The target is an RNA-binding protein from Candidatus Woesebacteria, and the sequence here may be only one domain of it. The binder is an antibody Fv, a heavy-chain variable domain paired with a light-chain one. Residues are numbered sequentially along each chain shown, not by an antibody scheme.

Target: MKKLLEFLVKGILGSDNFKIAEESENGQGHFIISVPKEMVGLIIGKEGKTIKTIRNLLRVKATLEKVGVSVSVQEES

The site combines helices, strands and a short loop. Its helices offer a nonpolar surface (V40, I44, I51, L57, V60, L64) interspersed with basic residues (K49, K52, R55, R59). Its strands bring polar and acidic groups, among them E23, E25, Q28, H30 and S70, and E47 and G48 lie in a loop.

Starting heavy and light chains: VH: EVQLVESGGGLVKPGGSLKLSCAASGFTFSRYAMSWVRQSPEKRLEWVAEVDPNGSYTYYPDTLTGRFTISRDNAKNTLYLEMTSLRSEDTAMYYCASEVGAGEYWGQGTLVTVSA VL: DIVMTQSPSSLAVSVGEKVTMSCRSSQSLYQSEVELNFVAWFQQKPGQSPKMLIYWASYRASGVPDRFTGSGSGTDFTLTISSVQAEDLAVYYCKQYVSPDTFGGGTKLEIK

This is the structural model for those sequences.
């Protein structure tokens, strides 16, 4: 799950300048994407298209693995 | 079981304001994006707004920007839609919705009628 | 925006008959990363809110009877009811969720 999210975010940003934290310990992933303020728009996309695509793709993998997944975005300080 | 219950609809005059609420239960509310979808009297469905799980980012269709504000209170498991400068074409049943697991769940709706 | 076009706008059939309804998108809904089409079908019975029947074009949601089948790929999608029951009286909507959600205009199914 985390590896797929890292791959997607790296592809969108074109760099490794991001962090992904996982807050769940029970096999259900809540992921927090931290990016520089100037890169937030790339992760979000117009009308939220890009973040919705990321969520949709992670939901496919989570459904096949019979686990839960959720994703949040925040600014890196 | 996922439950979503909308409230706050009613009759308002053009130019008026209204704030809708959606009470959520049966899932970890703070982990999921939440949306509002409306259905016109002609039965057309239209996405109205979405908010990220933590409330930091909101999204709207370009055609509706500026008049509607989605927000959430994760401590109260409640989603909101504040509508201002209401017009007759905003008359609709307003549903809150969430994608939980592979499913998509909708509330029963709350009716907003904008009429002189 | 991705336009979703449904046909027919309405139809009427007898119990036990097969029903086919169409949904066409203005852009491909196929996502190669997961090899799936991001289309859902919803059923709205009179006086009720929409309920999901089908996700990813062809997967039945929990509790949905086997008579409901979604199919298609790319821009052309079909919902089929193999043997219509009286309780299937509803409006059926398709929705894309590749980009910000857009819905078809609906197909109203009536039972003779």

In the starting model, heavy-chain Y57 and Y59 cover the V40 and I44 region, while light-chain V34, L36, F38 and W56 gather around V60. Heavy-chain E50 and D52 pair with target R55, E99 with K52 and R59, and light-chain D101 with K52. Every structure and every effect described here is computed, by comparing a prediction model's interface scores, and none is measured.

The first mutant joins heavy-chain Y57V, in CDR-H2, with light-chain F38L, in CDR-L1. Y57 rests against target V40, I44 and V73; F38 lies on N56 and V60. If Y57V/F38L is made, the binder is predicted to bind the target worse, so the reference stays as it is. V57 keeps only I44, and L38 makes slight contact with L57 and V60. The heavy-chain backbone hydrogen bonds from G101 and A102 to R59 also vanish. Smaller side chains probably cover less nonpolar surface, though the pair does not show which change matters more.

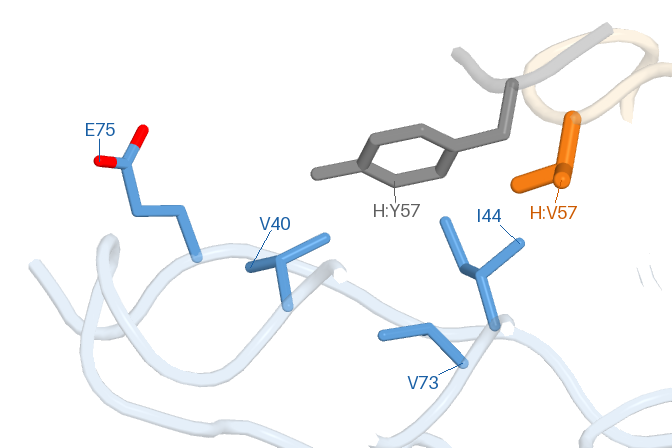
Heavy-chain Y57V, with the old side chain in gray, the new one in orange and target residues V40, I44, V73 and E75 in blue. Dashes in these pictures mark polar contacts in a single prediction; the description keeps to bonds found in a majority of the models.

The next mutant changes two CDR-H2 residues, heavy-chain D52G and N54G. D52 forms a salt bridge with target R55, and N54 lightly touches S72 and V73. Following D52G/N54G, the target is predicted to be bound as well as by the reference, which is kept. Neither glycine holds a steady contact, but P53 now rests on S72 and the backbone of G103 bonds to R59. Heavy-chain E50 still pairs with R55, which may be why losing one acid costs so little.

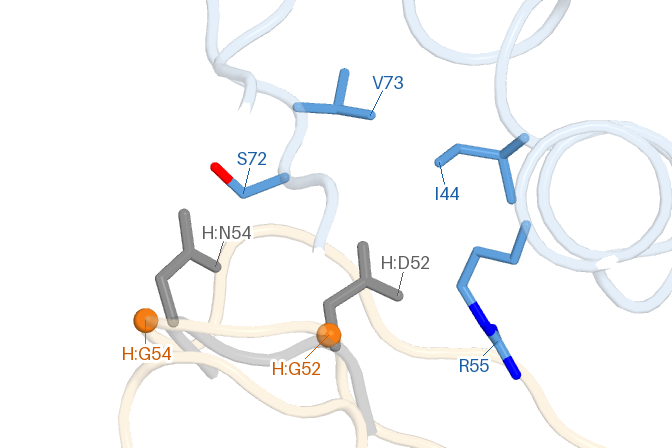
Heavy-chain D52G and N54G, near target residues I44, R55, S72 and V73.

Heavy-chain Y32G, in CDR-H1, is combined with heavy-chain N54S. Y32 only grazes target V69, and N54 only grazes S72 and V73. According to the prediction, the Y32G/N54S mutant binds the target no differently from the reference, which remains in place. Neither new residue makes a steady contact. R55 exchanges its salt bridge with D52 for one with E99, so its charge is still answered, and the side chains removed had probably contributed little.

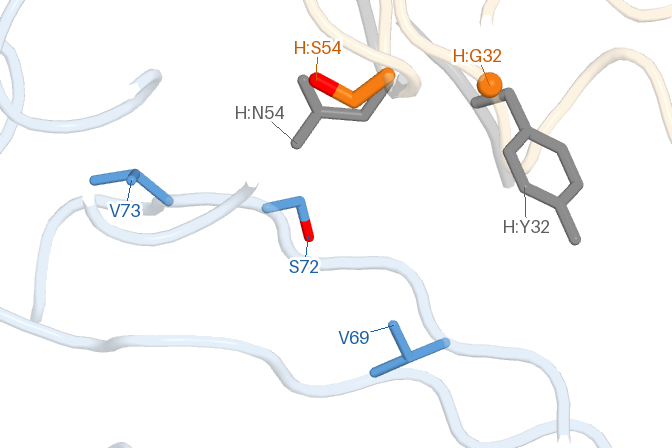
Heavy-chain N54S and Y32G, near target residues V69, S72 and V73.

Heavy-chain Y32N comes with light-chain S99I, in CDR-L3. Y32 has its faint contact with target V69, and S99 sits against K49. Bottom line on Y32N/S99I: binding is predicted to be unaffected, and the reference stands. N32 has no steady contact, while I99 stays against K49. Isoleucine adds nonpolar bulk, but its neighbor is a charged lysine, which probably limits what that bulk can earn.

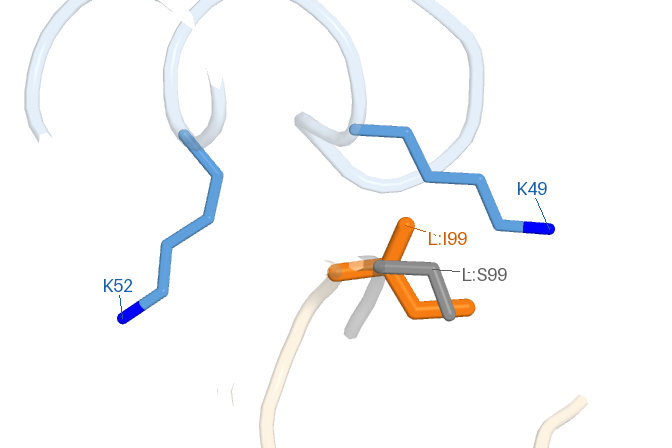
Light-chain S99I, near target residues K49 and K52.

Heavy-chain G103Y, in CDR-H3, is paired with light-chain F38S. G103 lies lightly against target R59, and F38 covers N56 and V60. If G103Y/F38S is made, the binder is predicted to bind the target worse, and the reference is unchanged. Neither Y103 nor S38 holds a steady contact, and the backbone bond from heavy-chain A102 to R59 is lost. Light-chain Q31 and W56 pick up L57 and R59 without making up the difference. Small, polar serine is likely a poor stand-in for an aromatic ring beside V60, but the share due to G103Y is unknown.

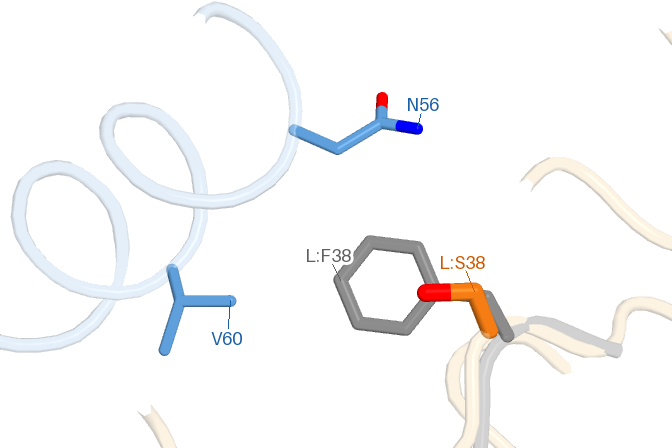
Light-chain F38S, near target residues N56 and V60.

Two CDR-H1 changes follow, heavy-chain R31Y and A33P. R31 lies against target H30 and makes a backbone hydrogen bond to S70; A33 merely brushes R55. Following R31Y/A33P, the target is predicted to be bound better than by the reference, so both changes are carried forward. Y31 keeps the S70 bond and spreads over E25, Q28 and H30, while P33 rests on R55. The salt bridge from E50 to R55 disappears. The added contact surface plausibly outweighs that loss, but the two changes are not separated.

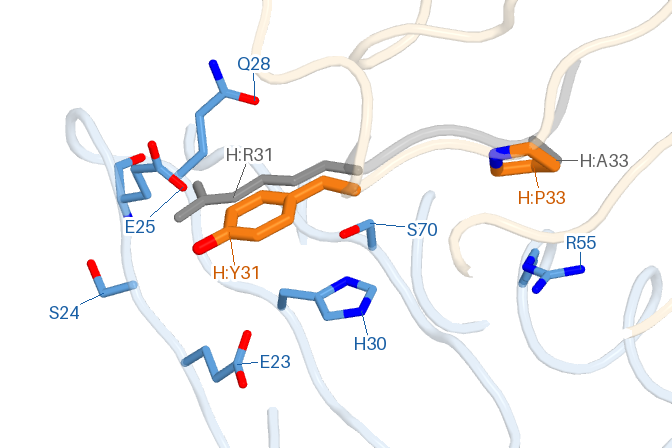
Heavy-chain R31Y and A33P, near target residues E23, S24, E25, Q28, H30, R55 and S70.

On this new reference, heavy-chain Y31R restores the original arginine and comes with light-chain S99T. Y31 covers target E25, Q28 and H30 and bonds through its backbone to S70; S99 touches K49. According to the prediction, the Y31R/S99T mutant binds the target no differently from the reference, which is retained. R31 forms a salt bridge with E25 and stays on H30, but loses the S70 bond. T99 remains against K49. Charge pairing may be compensating for the lost aromatic contact, which leaves open how much of the previous gain belongs to Y31.

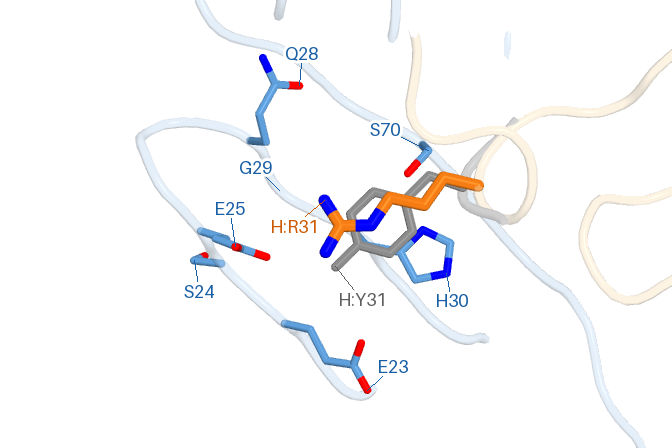
Heavy-chain Y31R, near target residues E23, S24, E25, Q28, G29, H30 and S70.

Heavy-chain P53S, in CDR-H2, joins heavy-chain E99D, in CDR-H3. P53 lies on target H30 and S72, and E99 both contacts R59 and forms a salt bridge with it. Bottom line on P53S/E99D: poorer binding is predicted, and neither change is kept. S53 makes only faint contact with H30 and S72, whereas D99 retains its contact and salt bridge with R59. E50 regains R55 as D52 loses it, and the side-chain bond from N54 to the backbone of V73 goes. The weaker contact at position 53 is a likely contributor, though not an isolated one.

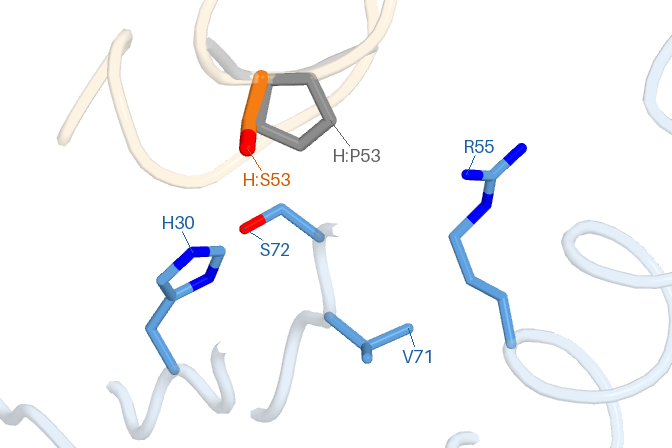
Heavy-chain P53S, near target residues H30, R55, V71 and S72.

The next mutant is confined to the light chain: Y59T, in CDR-L2, with P100R, in CDR-L3. Y59 has no steady contact with the target, and P100 sits against K49. If Y59T/P100R is made, the binder is predicted to bind the target better, and both changes join the reference. T59 still touches nothing steadily. The side chain of R100 bonds to the backbone of E47 and lies against E47 and K52. Arginine's positive charge probably suits acidic E47, at the price of some repulsion from K52. Any contribution from Y59T is not visible in the contacts.

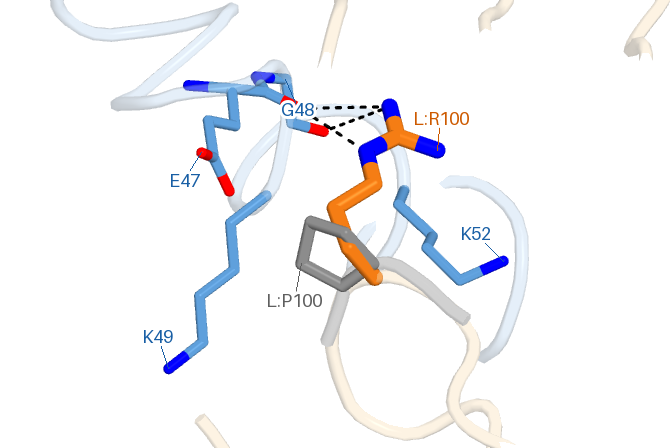
Light-chain P100R, near target residues E47, G48, K49 and K52.

Heavy-chain E104D, in CDR-H3, is made alone. E104 has no steady contact with the target. Following E104D, the target is predicted to be bound better than by the reference, and the change is carried forward. D104 itself only brushes R59. Elsewhere, heavy-chain T28 gains a hydrogen bond to E25, Y31 reaches E23, and the backbone of G103 bonds to R59, while A102 moves off T63. The effect belongs to this one change, but the contacts do not explain how a slightly shorter acid brings it about.

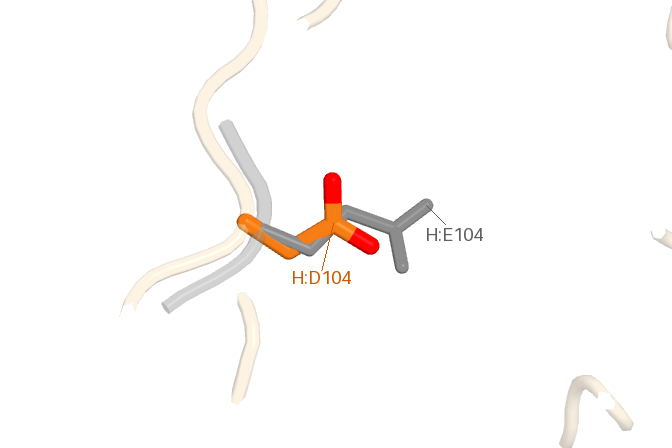
Heavy-chain E104D, with no target residue close enough to be drawn.

Heavy-chain F27G, in CDR-H1, is tested with heavy-chain A102T, in CDR-H3. F27 lightly touches target Q28, and the backbone of A102 bonds to R59. According to the prediction, the F27G/A102T mutant binds the target far worse than the reference, which is kept. T102 rests on T63 but gives up the R59 bond, G27 touches nothing steadily, and T28 loses its hydrogen bonds to E25 and Q28. Replacing a large aromatic residue with flexible glycine may unsettle the neighboring T28, though A102T could share the blame.

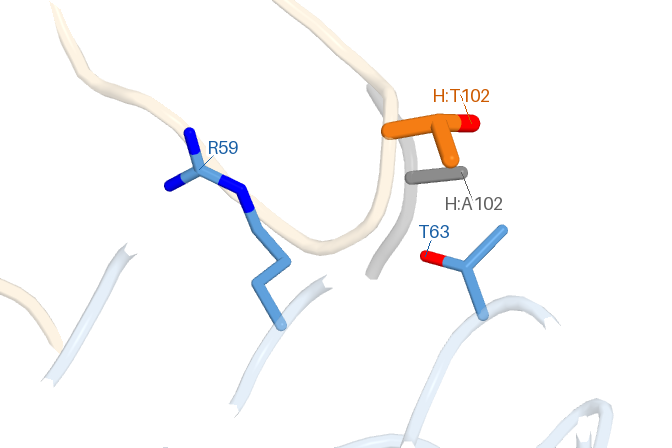
Heavy-chain A102T, near target residues R59 and T63.

Heavy-chain Y31P is a single change in CDR-H1. In the current reference, Y31 lies across target E23, S24, E25, Q28, G29 and H30, its side chain bonds to the backbone of S24, and its own backbone bonds to S70. Bottom line on Y31P: poorer binding is predicted, and tyrosine stays. P31 has only faint contacts with Q28, H30 and S70, and T28 loses its bonds to E25 and Q28. New salt bridges from E50 and E99 to K52, and from D104 to R59, do not compensate. Proline has neither the aromatic ring nor the hydroxyl group, a likely reason for the loss.

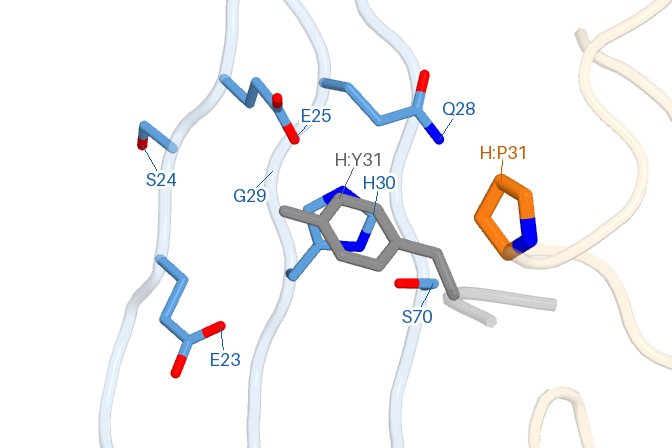
Heavy-chain Y31P, near target residues E23, S24, E25, Q28, G29, H30 and S70.

Heavy-chain Y31Q puts a polar, uncharged side chain at the same place, replacing the same broad set of tyrosine contacts. If Y31Q is made, the binder is predicted to bind the target worse, and the reference is unchanged. Q31 hydrogen-bonds to E25 and Q28 and keeps the backbone bond to S70, but the wide contact with the strands is gone, as are T28's bonds to E25 and Q28. Polar matches alone probably do not replace the tyrosine's ring.

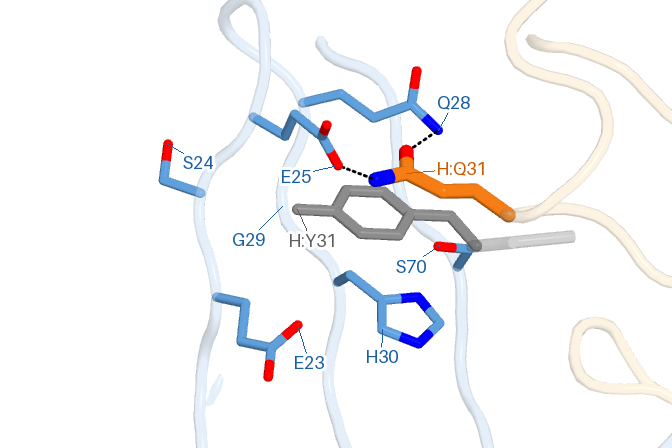
Heavy-chain Y31Q, near target residues E23, S24, E25, Q28, G29, H30 and S70.

Heavy-chain T28N, in CDR-H1, is combined with heavy-chain G101P, in CDR-H3. T28 hydrogen-bonds to target E25 and Q28, and the backbone of G101 bonds to R59. Following T28N/G101P, the target is predicted to be bound far worse than by the reference, and both changes are dropped. N28 barely meets E25 and Q28, and P101 contacts G68 but loses its R59 bond. Y31 also withdraws from E23, S24 and G29. Rigid proline in place of flexible glycine may disturb the loop, but the separate costs are unresolved.

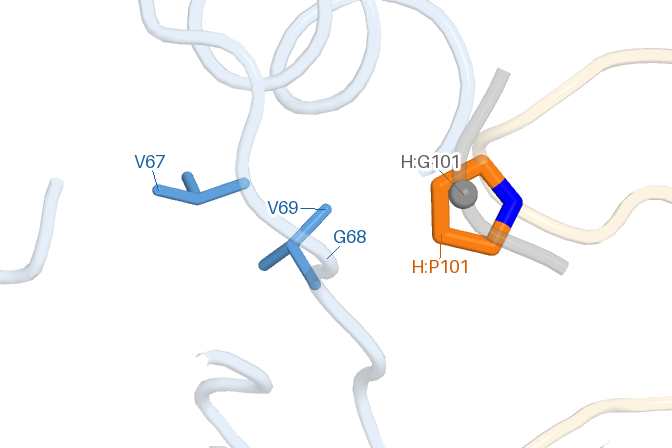
Heavy-chain G101P, near target residues V67, G68 and V69.

Heavy-chain Y57K returns to CDR-H2 as a single change. Y57 now rests on target V40 and I44. According to the prediction, the Y57K mutant binds the target worse than the reference, which keeps its tyrosine. K57 stays against I44 but leaves V40, and light-chain D101 loses its salt bridge with K52. New salt bridges from heavy-chain E99 to K52 and D104 to R59 do not rescue it. A charged lysine is likely a poor match for this nonpolar patch.

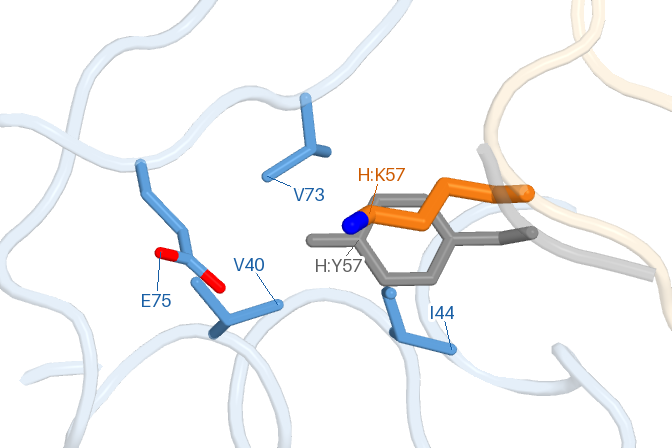
Heavy-chain Y57K, near target residues V40, I44, V73 and E75.

Heavy-chain Y31R is now made alone, against the reference in which Y31 spans E23 to H30 and T28 bonds to E25 and Q28. Bottom line on Y31R: poorer binding is predicted, and the reference stands. R31 forms a salt bridge with E25, bonds to the backbone of Q28, touches H30 and keeps its backbone bond to S70, yet T28's bonds are lost. One favorable charge pair probably cannot repay the tyrosine's wider contact, which is broader here than when arginine was tried with S99T.

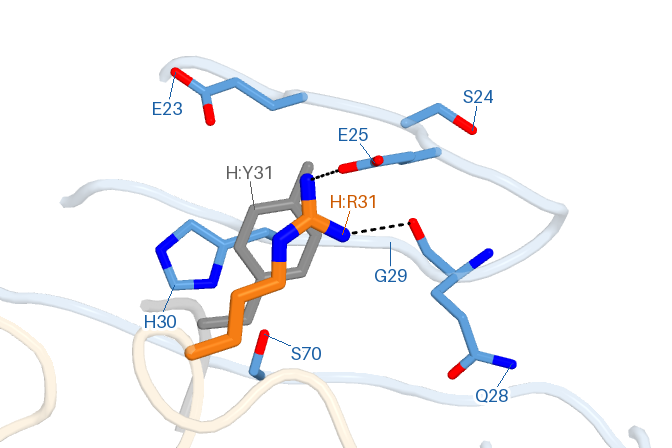
Heavy-chain Y31R, near target residues E23, S24, E25, Q28, G29, H30 and S70.

Heavy-chain G103P, in CDR-H3, comes with light-chain V34L, in CDR-L1. The backbone of G103 bonds to target R59, and V34 lies on L57 and V60. If G103P/V34L is made, the binder is predicted to bind the target far worse, and the reference is kept. L34 still covers L57 and V60, but P103 has no steady contact, and the backbone bonds from G101 and A102 to R59 disappear too. Proline's rigidity may disturb this loop, making G103P the likelier culprit, though the pair does not prove it.

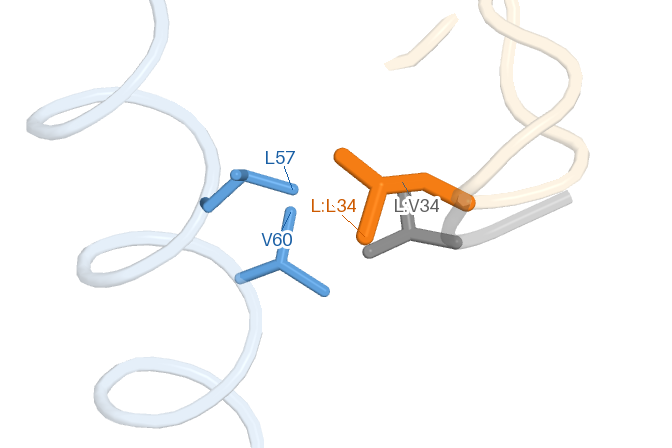
Light-chain V34L, near target residues L57 and V60.

The best design overall therefore carries heavy-chain R31Y, A33P and E104D with light-chain Y59T and P100R. It is predicted to bind far better than the starting design, and its modelled interface is confident.

Best heavy and light chains: VH: EVQLVESGGGLVKPGGSLKLSCAASGFTFSYYPMSWVRQSPEKRLEWVAEVDPNGSYTYYPDTLTGRFTISRDNAKNTLYLEMTSLRSEDTAMYYCASEVGAGDYWGQGTLVTVSA VL: DIVMTQSPSSLAVSVGEKVTMSCRSSQSLYQSEVELNFVAWFQQKPGQSPKMLIYWASTRASGVPDRFTGSGSGTDFTLTISSVQAEDLAVYYCKQYVSRDTFGGGTKLEIK

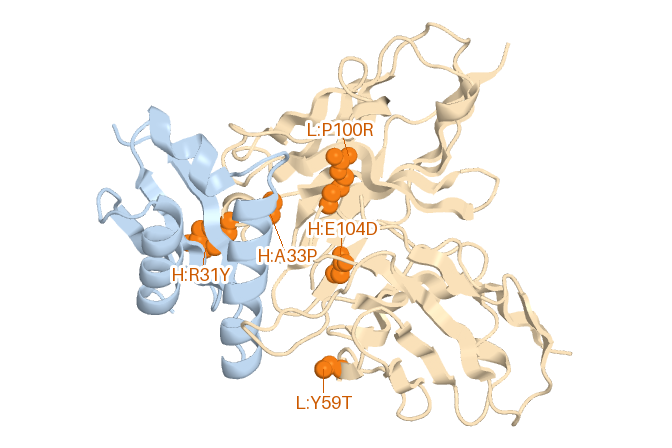
The whole final complex, with the target in pale blue, the binder in pale orange and the side chains that differ from the start as orange spheres.

For this target, the predictions favor a broad aromatic residue at heavy-chain 31, lying over E23 to H30. Proline, glutamine and arginine all fall short there once T28 is also engaged, although arginine, tried with S99T, holds even in an earlier context. They also favor a large aromatic at heavy-chain 57 against V40 and I44, where lysine alone, and valine in a pair, do worse. Light-chain 38 appears to want an aromatic beside V60, since leucine and serine both accompany losses, each with a second change.

The basic helix residues call for acids: heavy-chain E50 and E99 and light-chain D101 answer R55, R59 and K52. One acid can be spared, as D52G with N54G shows. Aspartate at heavy-chain 104 helps for reasons the contacts leave unclear, and arginine at light-chain 100 suits E47, though it arrived with Y59T. Light-chain 99 and heavy-chain 54 tolerate the substitutions tried.

What to avoid is disturbing the CDR-H3 stretch whose backbone holds R59. Changes at heavy-chain 101, 102 and 103 all accompany losses, the largest including both prolines, but each came with a partner. Heavy-chain T28 is best left alone for the same guarded reason.